The target is an SRPBCC family protein from Bacteroidota, or possibly one domain of it.

Target sequence: MAESKTTFEFTHFYPGFEPRKFWEFHVDHEWYTQSDIMIGEVALLKEGEEHPSGLGAVRKLTIGNIKLEEDIVGFEAPNYFSYAVRPGGMPVKNYVGEFFFESKDNGLLLTYKGSFSPKPFGTNWLFKYIFSSRMRKMVPIWEKGYKVYHKL

The binder is a helical minibinder of 91 residues.

Starting sequence: SEIALHEKLIRVLKRFLAGARAEYDASKSKKIRDQLRYIMSLIRQIIKLVNEYLRMLRSGKASKAEKDAVMAKIDNLLDKLMWALYDYWNN

Modelled complex:
Amino acid sequence: MAESKTTFEFTHFYPGFEPRKFWEFHVDHEWYTQSDIMIGEVALLKEGEEHPSGLGAVRKLTIGNIKLEEDIVGFEAPNYFSYAVRPGGMPVKNYVGEFFFESKDNGLLLTYKGSFSPKPFGTNWLFKYIFSSRMRKMVPIWEKGYKVYHKL
Amino acid sequence: SEIALHEKLIRVLKRFLAGARAEYDASKSKKIRDQLRYIMSLIRQIIKLVNEYLRMLRSGKASKAEKDAVMAKIDNLLDKLMWALYDYWNN
């Protein structure tokens, strides 16, 4: 059987949120770094061609002891954003994160998908647990950030 | 359920512990045995903390702050375990 990526996914519904407004907040790295709400710091190592944080951008995230360098590889405002983690920043290979933003039922349906290359030693479920848990903890943080960013 | 999820985490961790012990017993390399000893130590510590967390969940008496504190310790050790496993498989 051919080797494939290990994947995980979750969704969350934000009543009353709008995809365009979430997008504006989510891609504003300067606000992320300056705010006391978002976890960590974001620095642009390379700006994107059309948007500073868009396609072709490389960003460095510092979250506690975790330091990641990420290429922005998907940027379809306001519905799709994706990044690929550069080697050495994570204990897995080829980690890709994807955000999908859909307008639904007077709110925002957020879908997050994570994928990475499988590891031997039967680690698939354990690493899925760890990464999924980390990303799910962002849900209330994104909620607060959105509200503060848009003065709600 | 959150209880069922963490019961599964325990089962997965026990399987890793057994596997690590088997590889430890089979190896003559000091480096590999030292790495596996560290991995096993992390797994044992994590199992202890997850069992404590499960007791909190089952009792219903622990505060959110108490549960969050234990989970923070679990998260820290899981991070160390993840890197230790990565280093073991990729040198």

The site on the target includes a helical stretch bearing Thr123, Trp125, Leu126, Phe127, Tyr129, Ile130, Arg134 and Lys137. Loops add Gly88 through Pro91, along with Lys119, Phe121 and Gly122. The binder faces this surface with helices 1 and 3.

All structures and binding outcomes here are computed predictions, with no affinity measurements behind them. Each round alters the parent sequence, meaning the best design so far, and is judged against it.

Problem: What happens when binder Met71, in helix 3, changes to Val?

Solution: Predicted binding stays about the same, and the parent sequence is kept. Methionine only grazes target Tyr129 and Lys137, and valine grazes just Lys137, so there seems little to lose. Binder Trp89 picks up a contact with target Thr123, to no evident benefit.

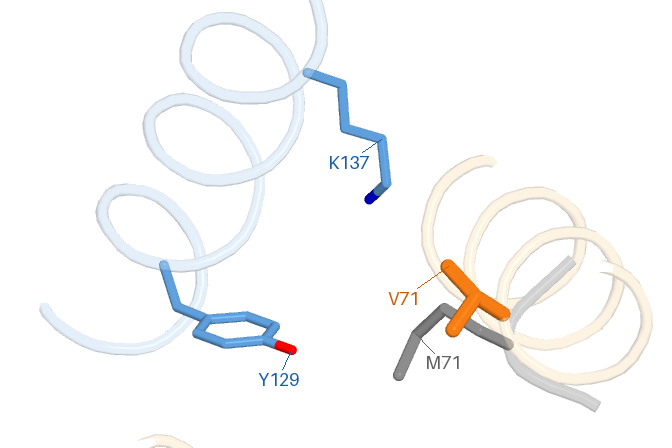
Met71 to Val near target Tyr129 and Lys137, with the old side chain gray, the new one orange and target residues blue. The close-ups each come from a single predicted structure, whose polar contacts are dashed; the text follows the consensus of the predictions, so the two can differ.

Problem: How does the binder fare with Leu9 to Phe in helix 1?

Solution: The substitution is expected to hurt binding badly and is dropped. Leucine rests against target Trp125 and Tyr129; phenylalanine keeps both and also reaches Leu126. The contacts alone do not explain the loss, but a rigid ring may fit poorly in a space suited to leucine.

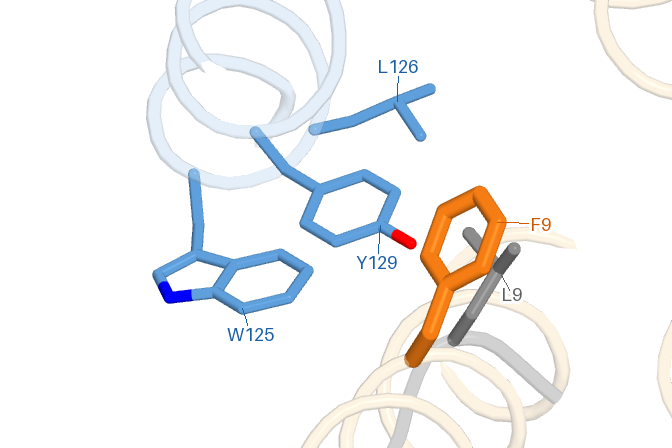
Leu9 to Phe beside target Trp125, Leu126 and Tyr129.

Problem: What does Tyr86 to Asp do in binder helix 3?

Solution: It is predicted to improve binding, and Asp86 joins the parent sequence. Tyrosine lies against target Pro91 and Lys119. Aspartate keeps the proline contact and forms a salt bridge with the lysine, whose positive charge probably prefers a carboxylate to an aromatic ring.

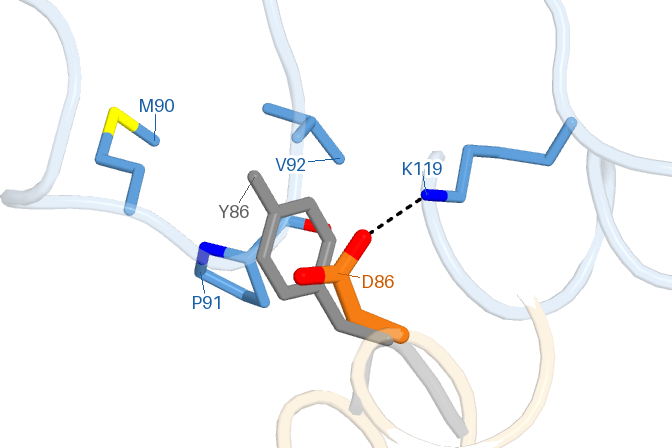
Tyr86 to Asp with target Met90, Pro91, Val92 and Lys119.

Problem: In the same helix, what follows from Asp79 to Gly?

Solution: This is expected to help binding, so Gly79 is carried forward. Asp79 gives up its salt bridge with target Arg134, which glycine hardly reaches. Binder Asp75, however, switches its own bridge from target Lys137 to Arg134 and nestles against it. The arginine may be better served by Asp75 without a competing acid nearby.

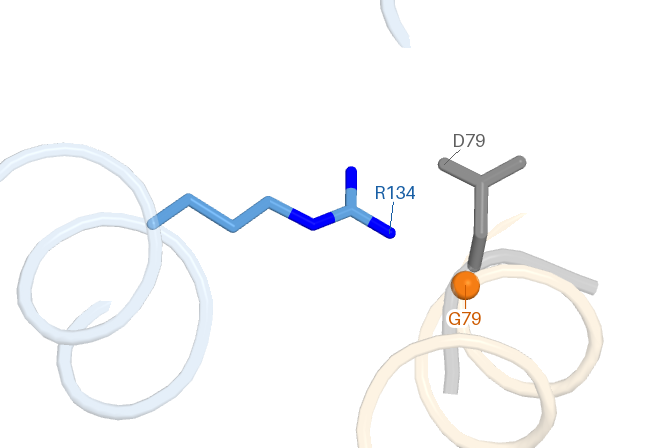
Asp79 to Gly next to target Arg134.

Problem: What if the binder takes Leu5 to Arg and Phe16 to Tyr in helix 1, with Leu78 to Met in helix 3?

Solution: Together they are predicted to impair binding, and none is kept. Arg5 retains target Tyr129 but loses Trp125. Tyr16 preserves contact with target Gly122, Thr123 and Leu126, adding a hydrogen bond to the Gly122 backbone. Met78 reaches target Leu126 as well as Tyr129 and Ile130. Lost tryptophan packing may outweigh these gains, though no substitution is tested alone here.

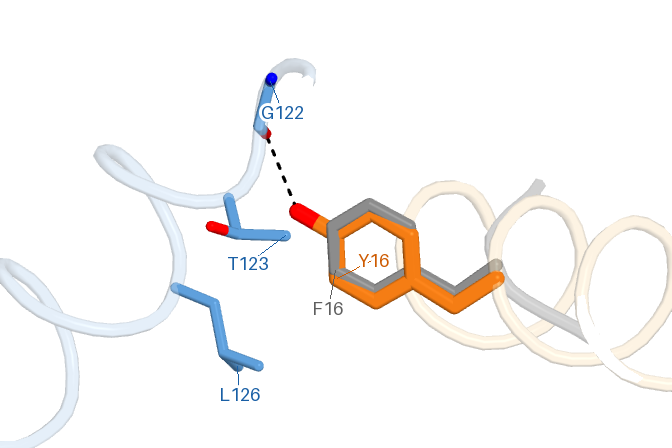
Phe16 to Tyr with target Gly122, Thr123 and Leu126.

Problem: How does Gly79 to Pro in helix 3 affect the binder?

Solution: Proline is expected to hurt binding, so glycine stays. Both residues merely brush target Arg134, but binder Asp75 now leaves that arginine and returns to target Lys137. Proline lacks the backbone hydrogen that a helix uses for bonding, and it may distort the turn that positions Asp75.

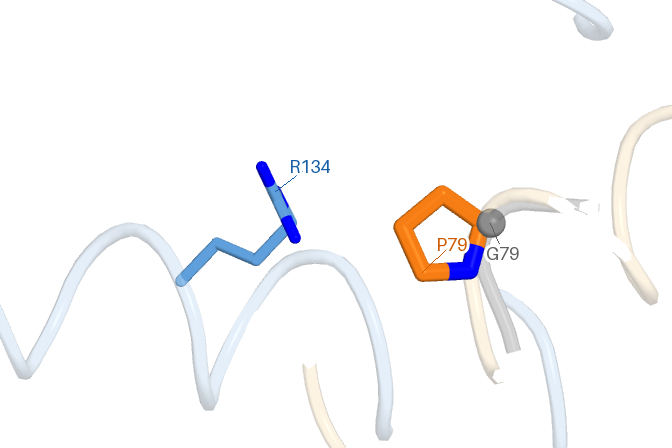
Gly79 to Pro next to target Arg134.

Problem: What comes of Met82 to Arg in binder helix 3?

Solution: Binding is predicted to be severely impaired, and the parent sequence stands. Methionine sits among target Pro91, Phe127, Ile130 and Phe131. The arginine variant cannot be placed reliably on the target, so its contacts are unknown. Burying a charge among these nonpolar groups is probably costly.

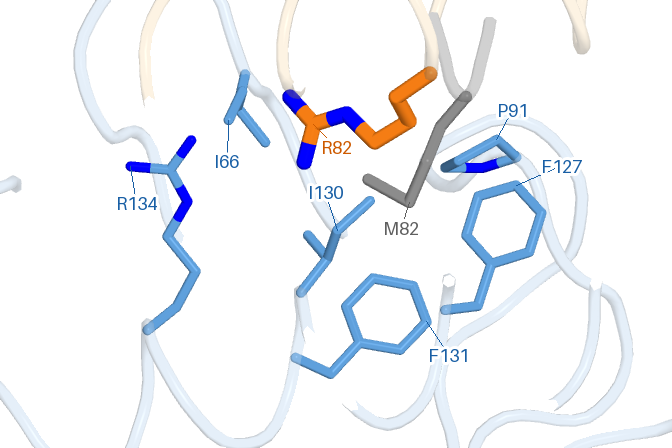
Met82 to Arg with target Ile66, Pro91, Phe127, Ile130, Phe131 and Arg134.

Problem: Back in binder helix 1, what does Leu9 to Tyr do?

Solution: It is expected to hurt binding greatly and is set aside. Leucine fits against target Trp125 and Tyr129, whereas tyrosine yields no trustworthy model of the complex. Taken with the phenylalanine result, this suggests that position 9 has little room for an aromatic ring.

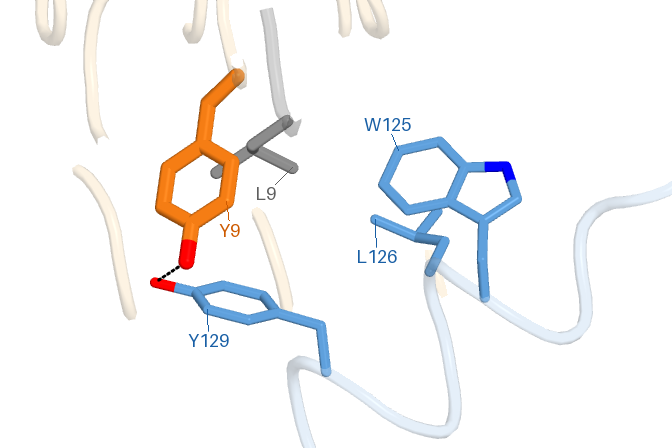
Leu9 to Tyr with target Trp125, Leu126 and Tyr129.

Problem: What is the effect of Trp83 to Gln in binder helix 3?

Solution: The substitution is predicted to impair binding, so Trp83 remains. Its broad ring covers target Gly89, Met90 and Pro91, while glutamine only skims Pro91. A smaller, polar side chain apparently cannot replace that flat surface against the loop.

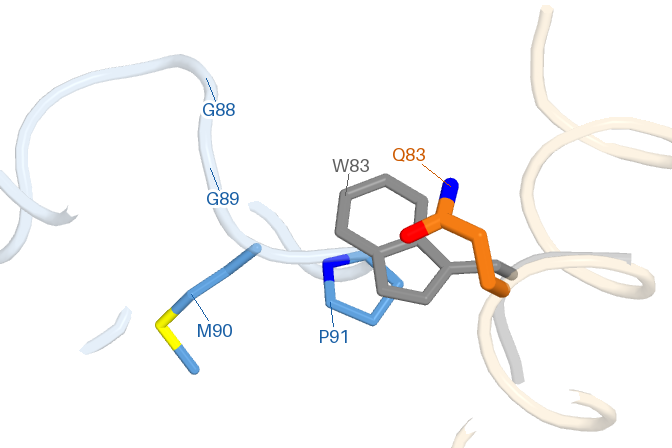
Trp83 to Gln beside target Gly88, Gly89, Met90 and Pro91.

Problem: Suppose the binder combines Lys8 to Tyr and Val12 to Phe in helix 1 with Met71 to Trp in helix 3. What results?

Solution: Little change in binding is expected, and the parent sequence is retained. Positions 8 and 12 still meet target Trp125, with Phe12 extending to Gly122, Thr123 and Leu126. Trp71 leans on target Lys137, which methionine only grazes. Meanwhile binder Phe16 loses target Leu126, and binder Leu78 loses target Tyr129. The larger rings may simply trade old contacts for new ones.

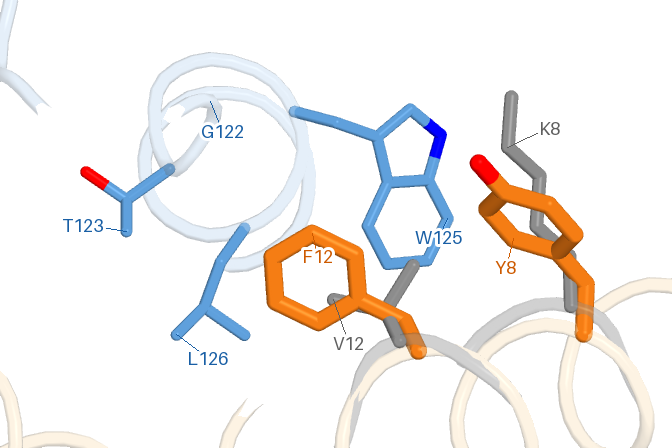
Val12 to Phe and Lys8 to Tyr with target Gly122, Thr123, Trp125 and Leu126.

Problem: How does the binder respond to Met71 to Ala?

Solution: Alanine is predicted to be roughly neutral for binding and is not adopted. The faint contact with target Tyr129 disappears, while that with Lys137 persists. As with valine, the result suggests that this helix 3 position contributes little.

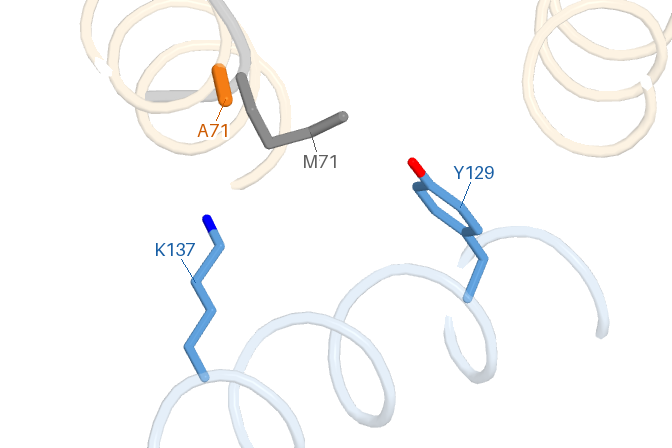
Met71 to Ala near target Tyr129 and Lys137.

Problem: What do Leu5 to Phe, Leu9 to Pro and Met71 to Leu do together in the binder?

Solution: They are expected to hurt binding sharply, and all are discarded. Phe5 holds target Tyr129 but loses Trp125, and neither Pro9 nor Leu71 maintains a contact. Target Tyr129 also loses its hydrogen bond with binder His6 and its packing with binder Leu78. Proline may disrupt helix 1, but this round cannot divide the blame.

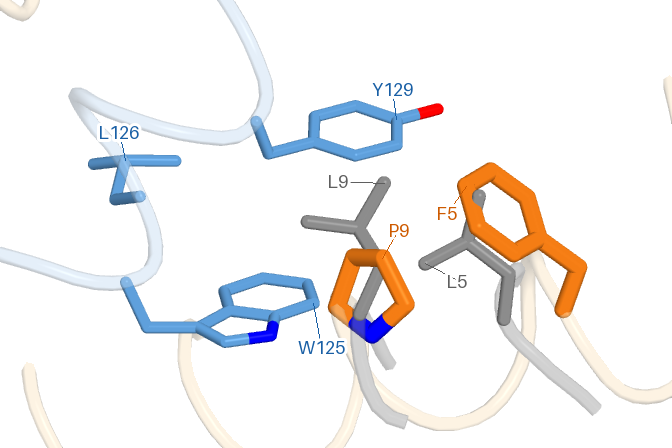
Leu5 to Phe and Leu9 to Pro with target Trp125, Leu126 and Tyr129.

Problem: What happens with Asp86 to Gln in binder helix 3?

Solution: Modelled binding is essentially unchanged, so Asp86 stays. Glutamine gives up the contact with target Pro91 and replaces the salt bridge to Lys119 with a hydrogen bond. A polar partner for the lysine seems sufficient, even without a negative charge.

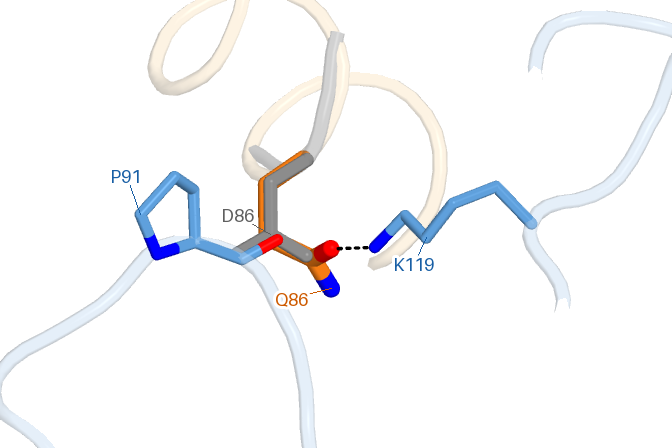
Asp86 to Gln with target Pro91 and Lys119.

Problem: What does Leu5 to Phe do on its own in binder helix 1?

Solution: It is predicted to impair binding heavily, and leucine is kept. The ring still meets target Tyr129 but lets go of Trp125. Binder His6 loses its hydrogen bond to that tyrosine, and binder Leu9 and Leu78 lose their packing against it. The extra bulk seems to unsettle the whole cluster, even without a proline at position 9.

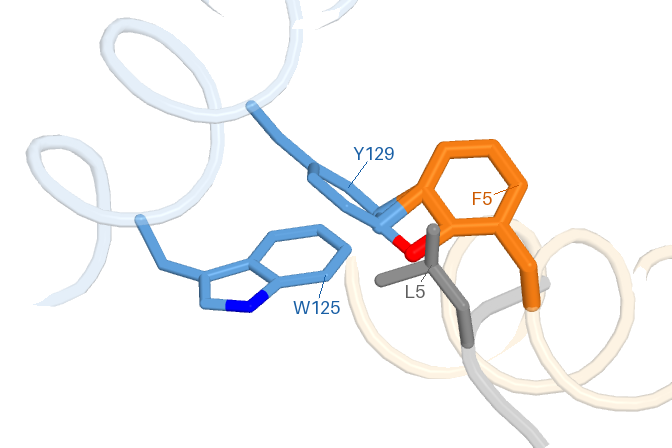
Leu5 to Phe beside target Trp125 and Tyr129.

Problem: How does the binder fare with Asp86 to Tyr, which restores the starting residue?

Solution: The reversal is expected to hurt binding and is not kept. Tyrosine touches target Pro91 and Val92, but the salt bridge with Lys119 is gone. Aspartate and glutamine both make a polar contact with that lysine, which plausibly explains why they do better.

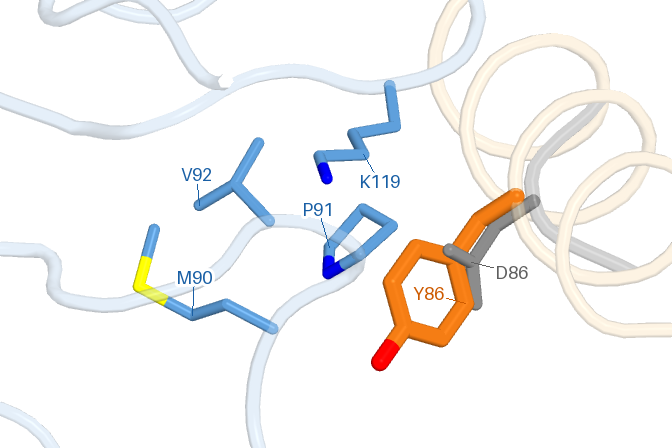
Asp86 to Tyr with target Met90, Pro91, Val92 and Lys119.

Problem: What follows from Asp75 to Glu in binder helix 3?

Solution: Glutamate is predicted to impair binding, leaving Asp75 in place. The charge is the same, but the longer side chain moves its packing and salt bridge from target Arg134 to Lys137. This agrees with the rounds at binder position 79, where pairing Asp75 with the arginine also appears preferable.

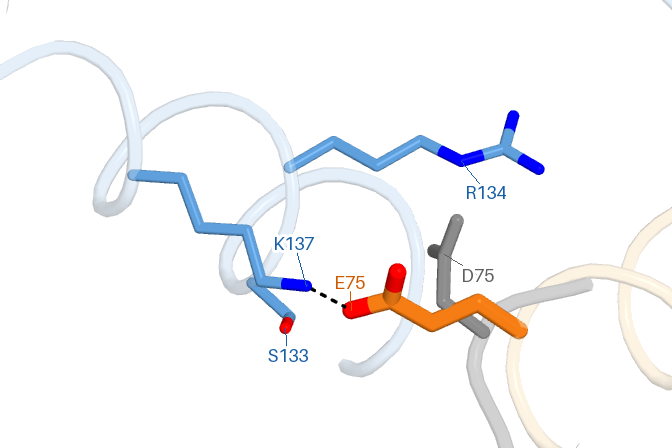
Asp75 to Glu with target Ser133, Arg134 and Lys137.

Problem: What if the binder takes Lys48 to Pro in helix 2, with Met82 to Ala and Trp89 to Gly in helix 3?

Solution: The combination is expected to help binding and becomes the parent sequence. Position 48 has no lasting target contact before or after. Ala82 keeps target Pro91 and Phe127 but loses Ile130 and Phe131. Binder Trp89 rests on target Pro120, whereas its glycine replacement only brushes Phe121. Binder Leu81 gains contact with target Leu126. Smaller side chains may let helix 3 settle differently, but the contacts do not fully explain the gain, and no single substitution can be credited.

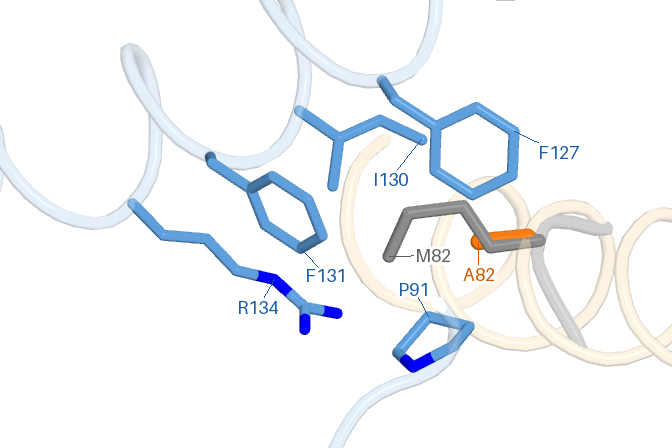
Met82 to Ala with target Pro91, Phe127, Ile130, Phe131 and Arg134.

Problem: What does Leu13 to Phe do in binder helix 1?

Solution: It is predicted to impair binding, so Leu13 is retained. Leucine scarcely reaches target Leu126. Phenylalanine presses against it, but binder Leu81 loses its own contact there, suggesting that the ring displaces a useful neighbor.

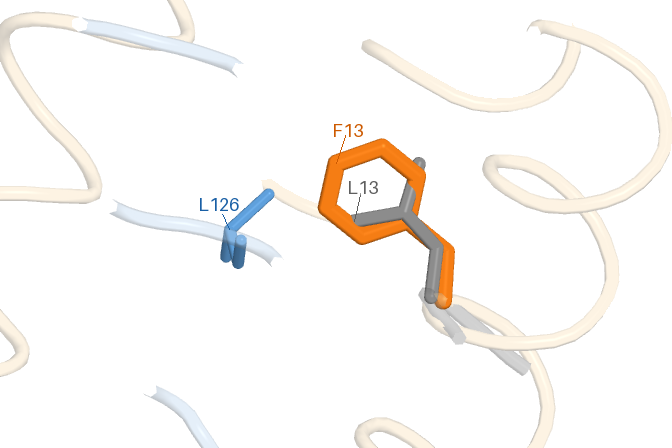
Leu13 to Phe beside target Leu126.

The best design overall carries Lys48 to Pro, Asp79 to Gly, Met82 to Ala, Tyr86 to Asp and Trp89 to Gly. It is predicted to bind far better than the starting design, and its interface is modelled with confidence.

Final sequence: SEIALHEKLIRVLKRFLAGARAEYDASKSKKIRDQLRYIMSLIRQIIPLVNEYLRMLRSGKASKAEKDAVMAKIDNLLGKLAWALDDYGNN

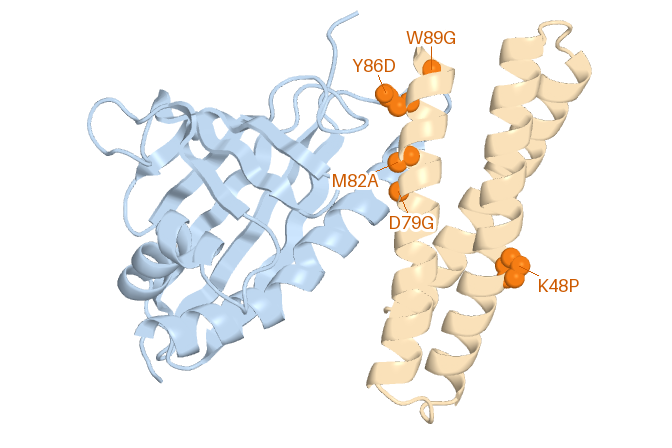
The final complex, with the target pale blue, the binder pale orange and side chains that differ from the start as orange spheres.

On binder helix 1, the predictions favor a close fit around target Trp125 and Tyr129. Leucine is preferred at positions 5 and 9, with His6 hydrogen bonding to the tyrosine and Lys8 and Val12 lining the tryptophan. Binder Phe16 extends this surface over target Gly122, Thr123 and Leu126.

On helix 3, they favor a short acid at position 75 paired with target Arg134, and glycine over aspartate or proline at 79. Position 83 suits a broad aromatic ring against the target loop from Gly89 to Pro91, and position 86 suits a polar partner for target Lys119, either aspartate or glutamine. Position 82 appears to need a nonpolar side chain, which can be as small as alanine in the final combination. In that design, binder Leu78 meets target Tyr129 and Ile130, while binder Leu81, Leu85 and Tyr88 meet target Leu126, Phe127 and Phe121, respectively. Binder position 71 tolerates varied side chains.

The predictions argue against aromatic rings at binder positions 5, 9 and 13, arginine at 82, a longer acid at 75, and proline at the tested positions in the contacting helices. Added bulk appears to bring no benefit here when it costs neighboring residues their contacts.